# Substitutions in a minibinder against ribosomal protein uL23

The target is large ribosomal subunit protein uL23 from a Planctomycetota bacterium: MNPYDIIRKPRISEKTVHLQNKFGQYTFEVHPSANKTQIKEAIKSLWKVDVLAVNTQNYDGKPRRMRNNKQPGVTASWKKAIVRLADGQKIEGI

The starting binder is a 76-residue minibinder: SGDEAENARQLRAILRLLRRIRRLLERRDFPEEADIKDYVEDIRNLARQAKAENDSEDLEIARNSARRFLRRLQNA

The predicted pose of the binder on its target:
């Protein structure tokens, strides 16, 4: 699985920008099958940075309320990765 | 081996740096104390895992991060 299959997109908010700037902490949506080692190596490959820690949280798909008597669906499962970079390092363009 | 002895010295140095950070937190008020504690714990876990795996590269990353972070807090 290539790095772009593993790291899907950043999760950006005012809080995450603050954590990026002061603590080198970044949040990503990642492939649900990726483990911490694969995520660490993907981050290192994409941005050439040192990774102190990777923490993941799994999110199950949720039943969706469908409009107007449509059959209910389930949203896809996804995984959140919280990545900590070595002090003084940053990922630009996020 | 010689590498294991060096790695043990590195781990002890890292733990001393982290203790200095914790003592700063006791003496001074840092608005983001919880986030600082999380950063310290991440360094500690990396260092302990790197020592257990004889990973001198990760020990050096942990040590440099601890030194730079301590200096940043001292200058805050």
């Amino acid at each position: 699985m290539n790095p772009y299959d593993i790291i899907r997109k950043p999760r950006i908010s005012e809080k995450t920008v603050h954590l990026q700037n002061k603590f080198g902490q970044y949040t990503f949506e990642v492939h649900p099958s990726a483990n911490k080692t694969q995520i660490k190596e993907a981050i290192k490959s994409l941005w050439k940075v040192d990774v102190l820690a990777v923490n993941t949280q799994n999110y199950d798909g949720k039943p969706r309320r469908m409009r107007n008597n449509k059959q209910p669906g389930v949203t896809a499962s996804w995984k959140k990765a919280i990545v900590r970079l070595a002090d003084g390092q940053k990922i630009e363009g996020i | 081996s010689g590498d294991e002895a060096e790695n043990a010295r590195q781990l002890r140095a890292i733990l001393r740096l982290l203790r200095r950070i914790r003592r700063l937190l006791e003496r001074r008020d840092f608005p983001e104390e919880a986030d600082i504690k999380d950063y310290v714990e991440d360094i500690r876990n990396l260092a302990r895992q790197a020592k257990a795996e004889n990973d001198s590269e990760d020990l050096e990353i942990a040590r440099n991060s601890a030194r730079r972070f301590l200096r940043r807090l001292q200058n805050a």

The site on the target spans helix residues His18, Leu19, Lys22, Phe23 and Lys40, strand residues Leu52, Ala53, Arg84 and Leu85, and loop residues Asp50, Val51, Ala86, Asp87 and Gly88. Target Phe23 and Leu52 offer nonpolar surface among charges of both signs. The binder meets the site with its second and third helices and a loop.

All structures and binding outcomes here come from computation, and none from measurement. Each variant is made from, and compared with, the incumbent, meaning the best design so far. Target residues are always marked as such; all others are the binder's.

## E32V + D35M

Loop residue Glu32 hydrogen-bonds to target His18, forms a salt bridge with target Lys22 and rests against target Phe23, which Asp35 in helix 2 also touches. What happens when both acids become nonpolar?

Prediction: The pair is expected to be very damaging, and no reliable bound arrangement emerges. Losing the polar contacts of Glu32 may contribute, but this variant cannot separate the two substitutions.

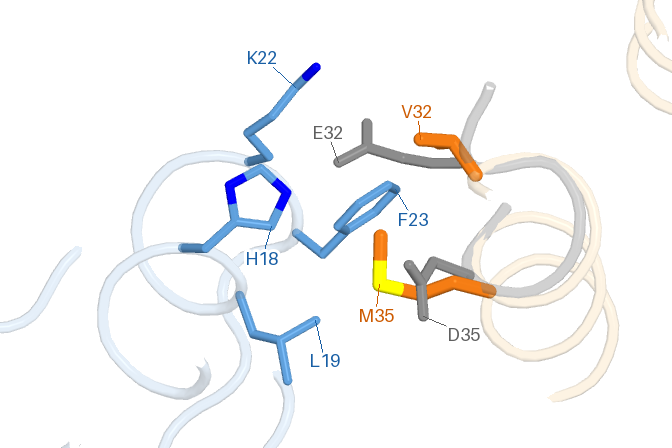
E32V + D35M overlaid on the incumbent's pose, with old side chains gray, new ones orange, and target His18, Leu19, Lys22 and Phe23 blue. Only one of the repeated predictions is pictured each time, with dashes for its possible hydrogen bonds; a bond that most other predictions lack is treated as absent in the text.

## I61R

Ile61 in helix 3 lies against target Asp50. How does a positively charged arginine fare beside that acid?

Prediction: Modelled binding is greatly reduced, and the binder's placement becomes uncertain. Opposite charges pair well only when geometry allows, and this spot may suit a compact nonpolar side chain better than a long charged one.

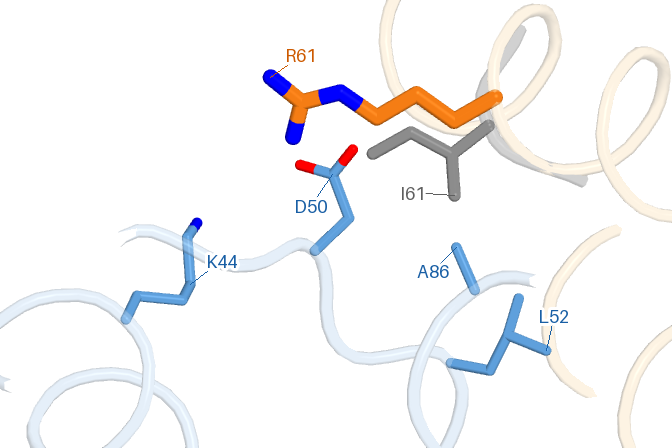
I61R overlaid on the incumbent's pose, near target Lys44, Asp50, Leu52 and Ala86.

## E32L

Glu32 touches target His18, Lys22 and Phe23. What if it alone changes, to the similarly sized but nonpolar leucine?

Prediction: This substitution is predicted to be very harmful, leaving no dependable complex to inspect. Leucine cannot hydrogen-bond to target His18, which suggests that the position needs polarity as well as bulk.

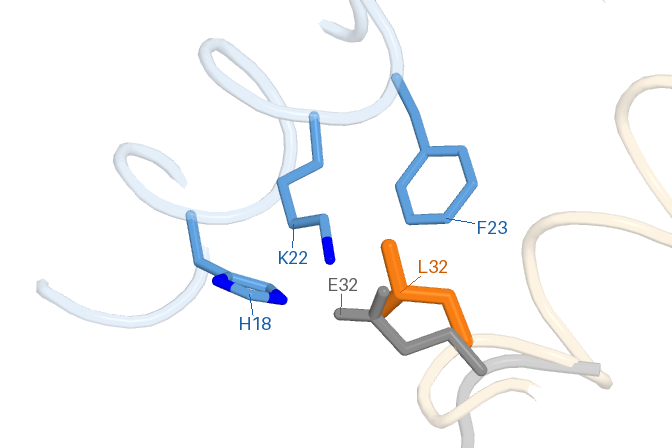
E32L overlaid on the incumbent's pose, beside target His18, Lys22 and Phe23.

## D42A

Asp42 in helix 2 sits against target Ala53 and pairs its charge with target Arg84. What follows from trimming it to alanine?

Prediction: Computed binding is reduced. Ala42 only grazes those residues, and the missing salt bridge is the likely cost.

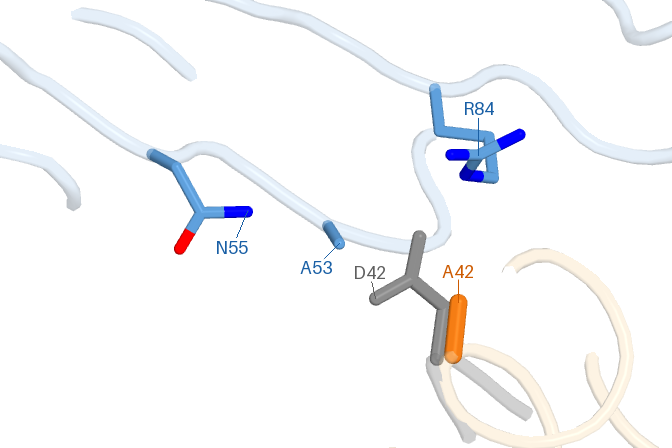
D42A with target Ala53, Asn55 and Arg84.

## D35E + E60R

Asp35 touches target Phe23, while Glu60 in helix 3 has no lasting contact with the target. What comes of lengthening the first and reversing the charge of the second?

Prediction: Together they are predicted to be highly advantageous, and this variant becomes the incumbent. Glu35 still rests on target Phe23, Arg60 makes no lasting contact, and Glu57 now lies near target Asp50, a normally unfavorable meeting of like charges. These contacts do not explain the gain. Glutamate generally suits helices better than aspartate, and Arg60 shifts the binder's charge balance, but neither substitution can be credited alone.

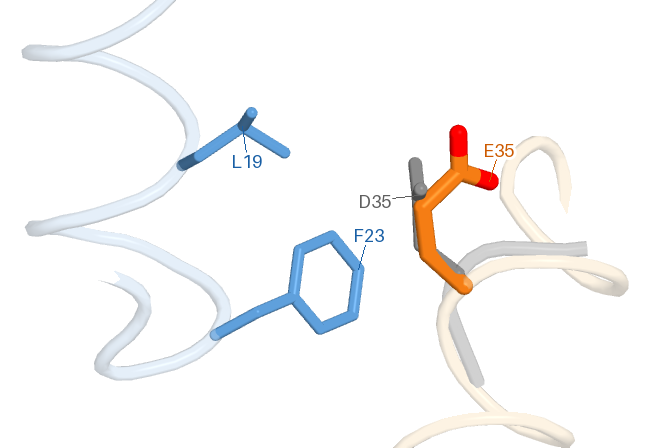
D35E with target Leu19 and Phe23.

## R72Q

Arg72 in helix 3 hydrogen-bonds to the backbone of target Lys22 and forms a salt bridge with target Asp87. How does neutral glutamine do in its place?

Prediction: Expected binding is sharply reduced, with no trustworthy placement of the binder. Shorter and uncharged, glutamine probably cannot link these two parts of the site.

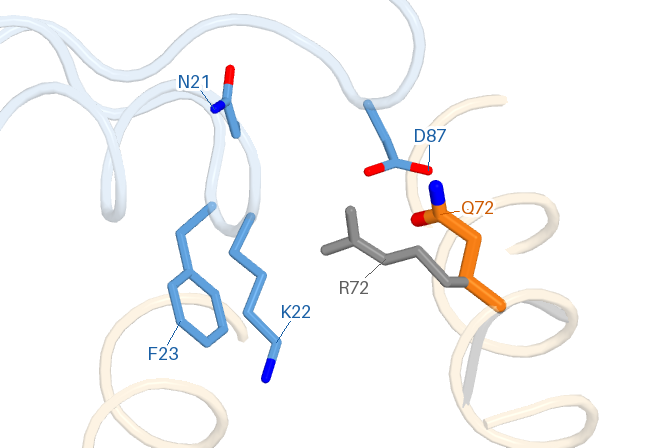
R72Q overlaid on the incumbent's pose, near target Asn21, Lys22, Phe23 and Asp87.

## I43V

Ile43 in helix 2 just brushes target Leu52. What does valine, one carbon smaller, do here?

Prediction: The substitution is predicted to be helpful and joins D35E + E60R in the incumbent. Val43 still only brushes target Leu52. Elsewhere, Asp42 now presses against target Arg84, while Arg68 loses a hydrogen bond to the backbone of target Asp87. The smaller side chain may let the helices settle differently, since its own contact offers no explanation.

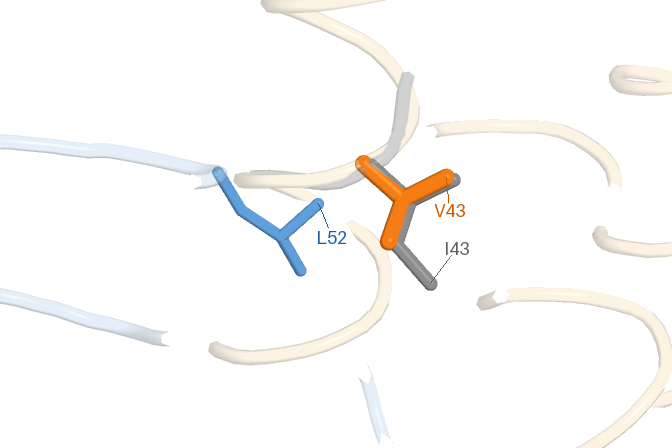
I43V with target Leu52.

## L46I

Leu46 in helix 2 leans on target Leu52. Does it matter if its isomer, isoleucine, takes over?

Prediction: The exchange is predicted to be severely damaging, and the bound arrangement is no longer clear. Isoleucine branches nearer the backbone, so the shape of this hydrophobic contact probably matters.

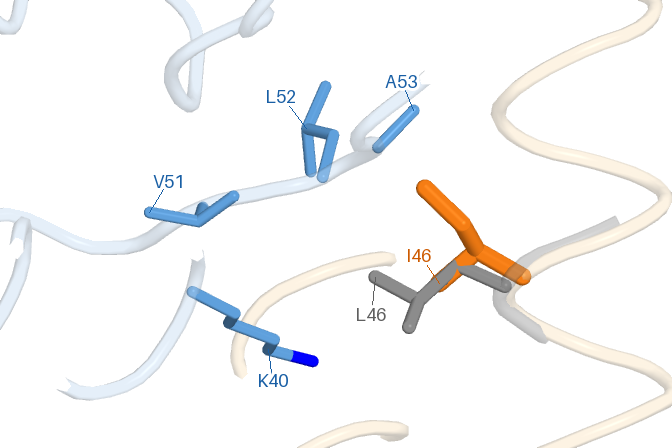
L46I overlaid on the incumbent's pose, near target Lys40, Val51, Leu52 and Ala53.

## D42F

Asp42 now lies against target Ala53 and Arg84 and keeps its salt bridge. What happens with a phenylalanine ring there?

Prediction: Modelled binding is greatly reduced, and the ring's contacts cannot be assigned reliably. Like alanine, it removes the charge; its bulk may add crowding, which would account for the larger loss.

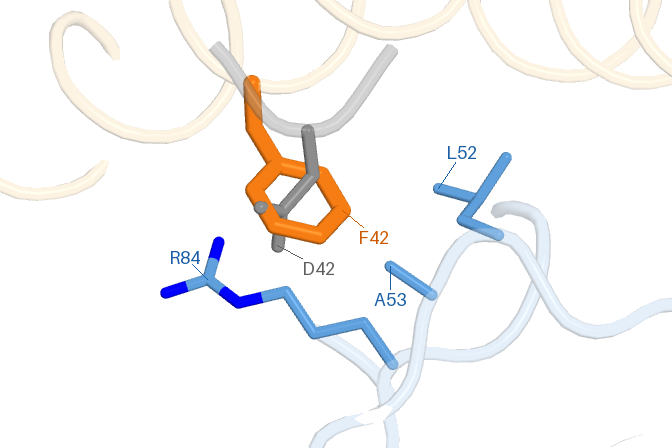
D42F with target Leu52, Ala53 and Arg84.

## D42Y + R72K

Asp42 pairs with target Arg84, and Arg72 reaches target Asp87 and the backbone of target Lys22. What do a hydroxyl-bearing ring and a different positive side chain make of these roles?

Prediction: The combination is expected to be very harmful and yields no convincing complex. Tyrosine plausibly shares the difficulties of phenylalanine, so the effect of Lys72 alone remains unknown.

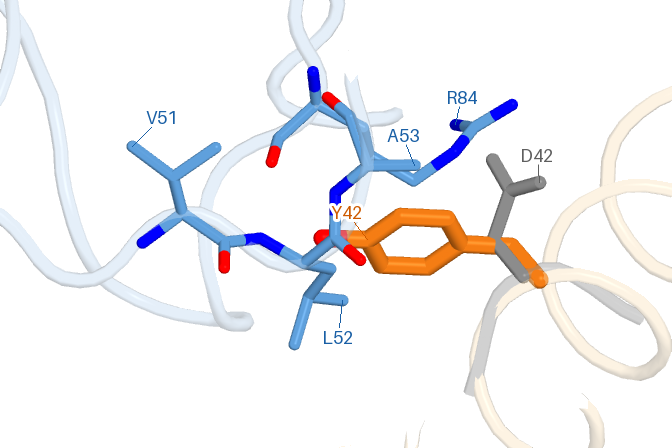
D42Y overlaid on the incumbent's pose, near target Val51, Leu52, Ala53 and Arg84.

## R68K + R72Q

Arg68 in helix 3 lies along target Asp87 and Gly88 and, like Arg72, forms a salt bridge with that aspartate. What if these arginines become lysine and glutamine, respectively?

Prediction: Computed binding is much reduced, with the binder's position left in doubt. R72Q is predicted to be very damaging by itself and may suffice to explain this, so little can be inferred about Lys68.

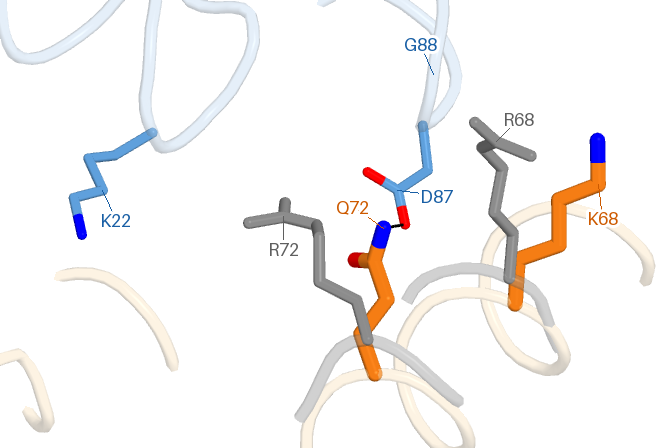
R68K + R72Q with target Lys22, Asp87 and Gly88.

## S65Y

In the incumbent, Ser65 of helix 3 touches target Leu52 and Ala86 and hydrogen-bonds to the backbone of target Asp87. How does the much larger tyrosine fare?

Prediction: Tyrosine is predicted to be highly damaging, and no reliable docking results. Serine appears to occupy a tight space against the target loop, where a ring could force the partners apart.

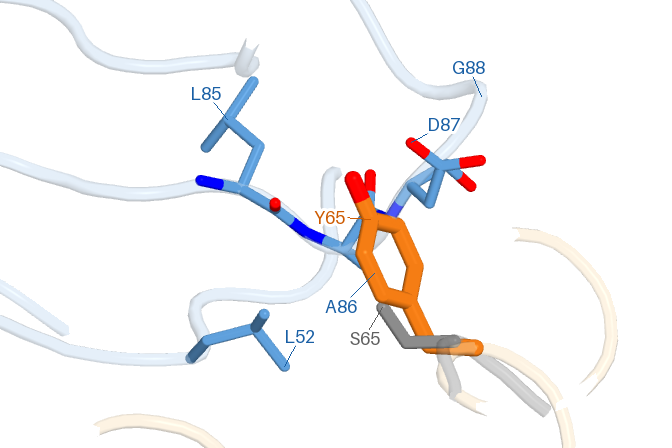
S65Y overlaid on the incumbent's pose, near target Leu52, Ala86 and Asp87.

## R68L

Arg68 offers packing to target Asp87 and Gly88, and a complementary charge to the former. What happens with purely nonpolar leucine?

Prediction: Expected binding is greatly reduced. Leu68 scarcely reaches target Asp87, and Tyr39 loses its hydrogen bond to that residue's backbone. Giving up both charge and reach seems to loosen the wider hold on this loop.

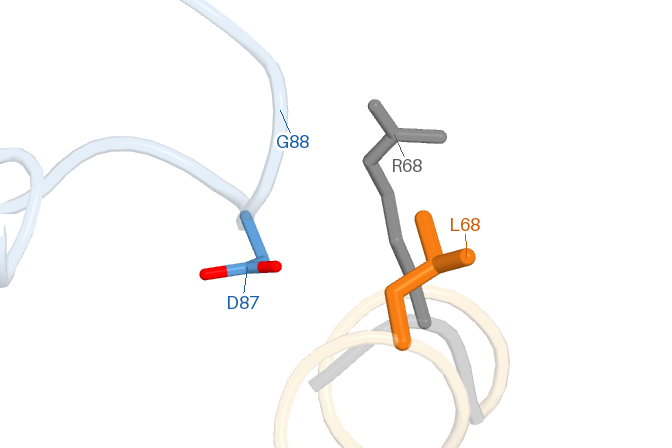
R68L with target Asp87 and Gly88.

## E32Q

In the incumbent, Glu32 hydrogen-bonds to target His18 and touches target Phe23. What does glutamine, alike in shape but uncharged, do here?

Prediction: Modelled binding is essentially unchanged, and the incumbent keeps Glu32. Gln32 makes the same contacts, while Arg68 regains its hydrogen bond to the backbone of target Asp87. Set beside E32L, this suggests that hydrogen bonding matters more than charge at position 32.

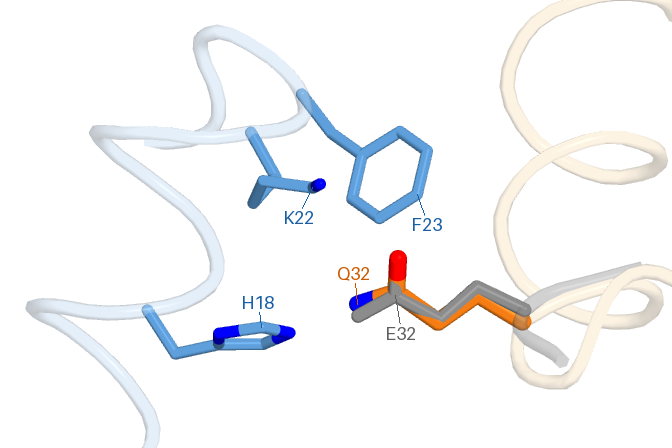
E32Q with target His18, Lys22 and Phe23.

## R68N

Arg68 spans target Asp87 and Gly88. How does short, polar asparagine compare?

Prediction: It is predicted to be harmful. Asn68 stays against target Asp87 but lacks the salt bridge and the contact with target Gly88. A polar amide may suit the acidic neighbor better than leucine does, which would explain the smaller penalty.

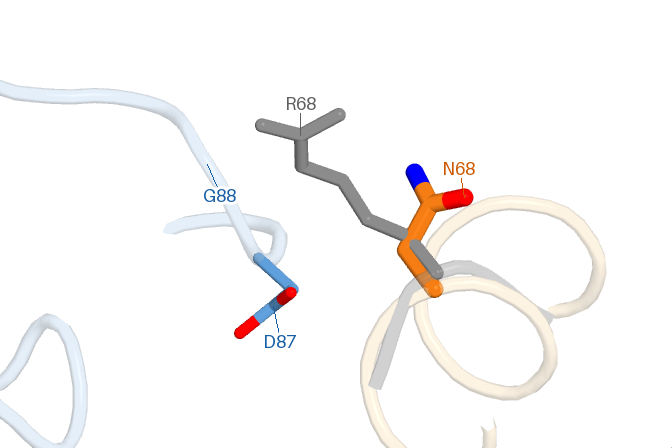
R68N with target Asp87 and Gly88.

## S65T

Ser65 sits by target Leu52 and Ala86, hydrogen-bonded to the backbone of target Asp87. What follows when threonine keeps the hydroxyl and adds a methyl group?

Prediction: Computed binding is sharply reduced. Thr65 touches target Leu52 and Asp87 without making the hydrogen bond. Tyr39 also loses its packing against target Leu52, as does Phe69 against target Asp87. Together with S65Y, this points to a space with little room beyond serine.

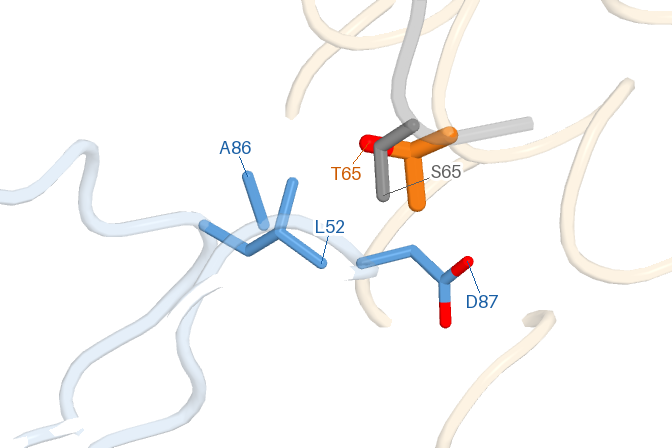
S65T with target Leu52, Ala86 and Asp87.

## I36E + Y39L

In helix 2, Ile36 rests on target Phe23, while Tyr39 contacts target Leu52, Arg84 and Asp87, hydrogen-bonding to the backbone of the last. What happens with glutamate and leucine in their places?

Prediction: The pair is predicted to be very damaging, with no well-defined complex. Glutamate would put charge against a nonpolar ring, and leucine lacks tyrosine's reach and hydroxyl. Either or both could be responsible.

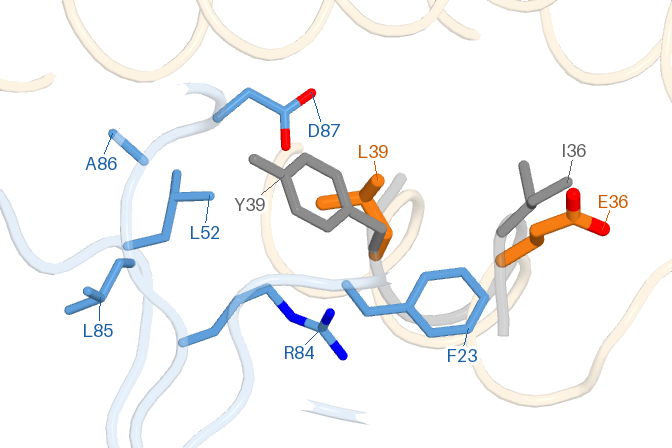
I36E + Y39L with target Phe23, Leu52, Arg84 and Asp87.

## E35D + F69L

Glu35 touches target Phe23, and Phe69 in helix 3 meets target Phe23 and Asp87. What comes of restoring aspartate at 35 while replacing the ring with leucine?

Prediction: These substitutions are expected to be very harmful. Asp35 keeps its contact, but Leu69 leaves target Phe23 and only grazes target Asp87. Although Val43 closes on target Leu52, Ser65 loses its packing with target Leu52 and Ala86, and Arg72 loses its salt bridge. The ring may brace this region, though its role cannot be separated from the reversal at 35.

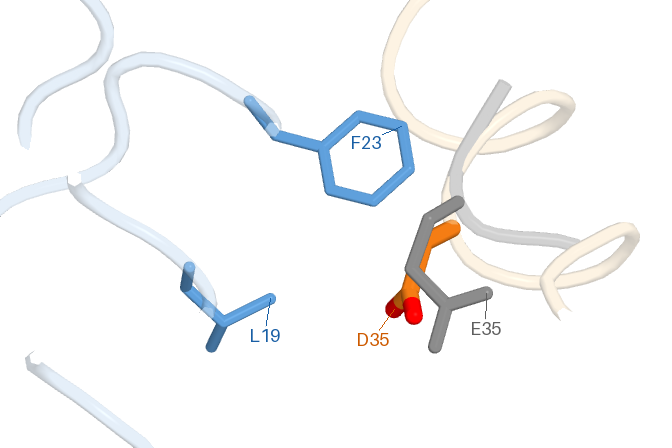
E35D with target Leu19 and Phe23.

## The final design

The best design overall carries D35E + I43V + E60R, and its predicted binding is greatly improved over the start, with a confidently modelled interface.

Its sequence is: SGDEAENARQLRAILRLLRRIRRLLERRDFPEEAEIKDYVEDVRNLARQAKAENDSEDLRIARNSARRFLRRLQNA

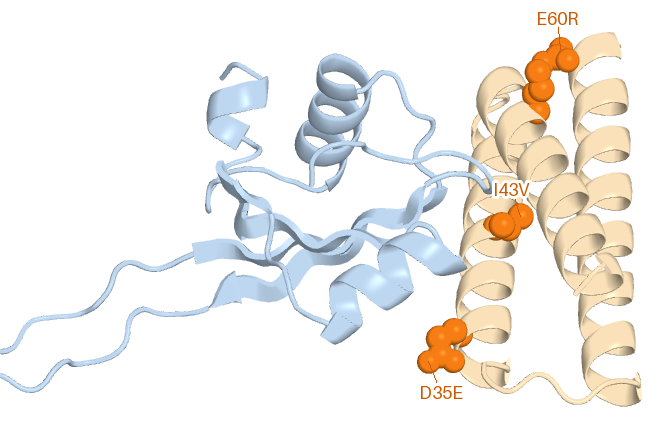
The whole final complex, with the target pale blue, the binder pale orange and the side chains of D35E + I43V + E60R as orange spheres.

## What does this target want from a binder?

The predictions favor a close hold on the loop around target Asp87. Arg68 and Arg72 supply length and positive charge, while small Ser65 hydrogen-bonds to the loop's backbone. Tyr39 and Phe69 add aromatic packing, though each is varied only alongside another position.

Along the target's strands, the favored residues are Leu46 against target Leu52 and a small acid, Asp42, facing target Arg84. Nearby, valine is preferred to isoleucine at 43, and isoleucine to arginine at 61. At the helical end of the site, glutamate or glutamine at 32 can hydrogen-bond to target His18, while Glu35, Ile36 and Phe69 gather around target Phe23. Glu35 and Arg60 are favored as a pair.

The predictions argue against enlarging Ser65, placing alanine or an aromatic ring at 42, making position 32 nonpolar, or removing the positive charge at 68 or 72. Even conservative substitutions such as L46I and S65T are predicted to be very damaging, so this target appears to need the matching shape as much as the matching chemistry.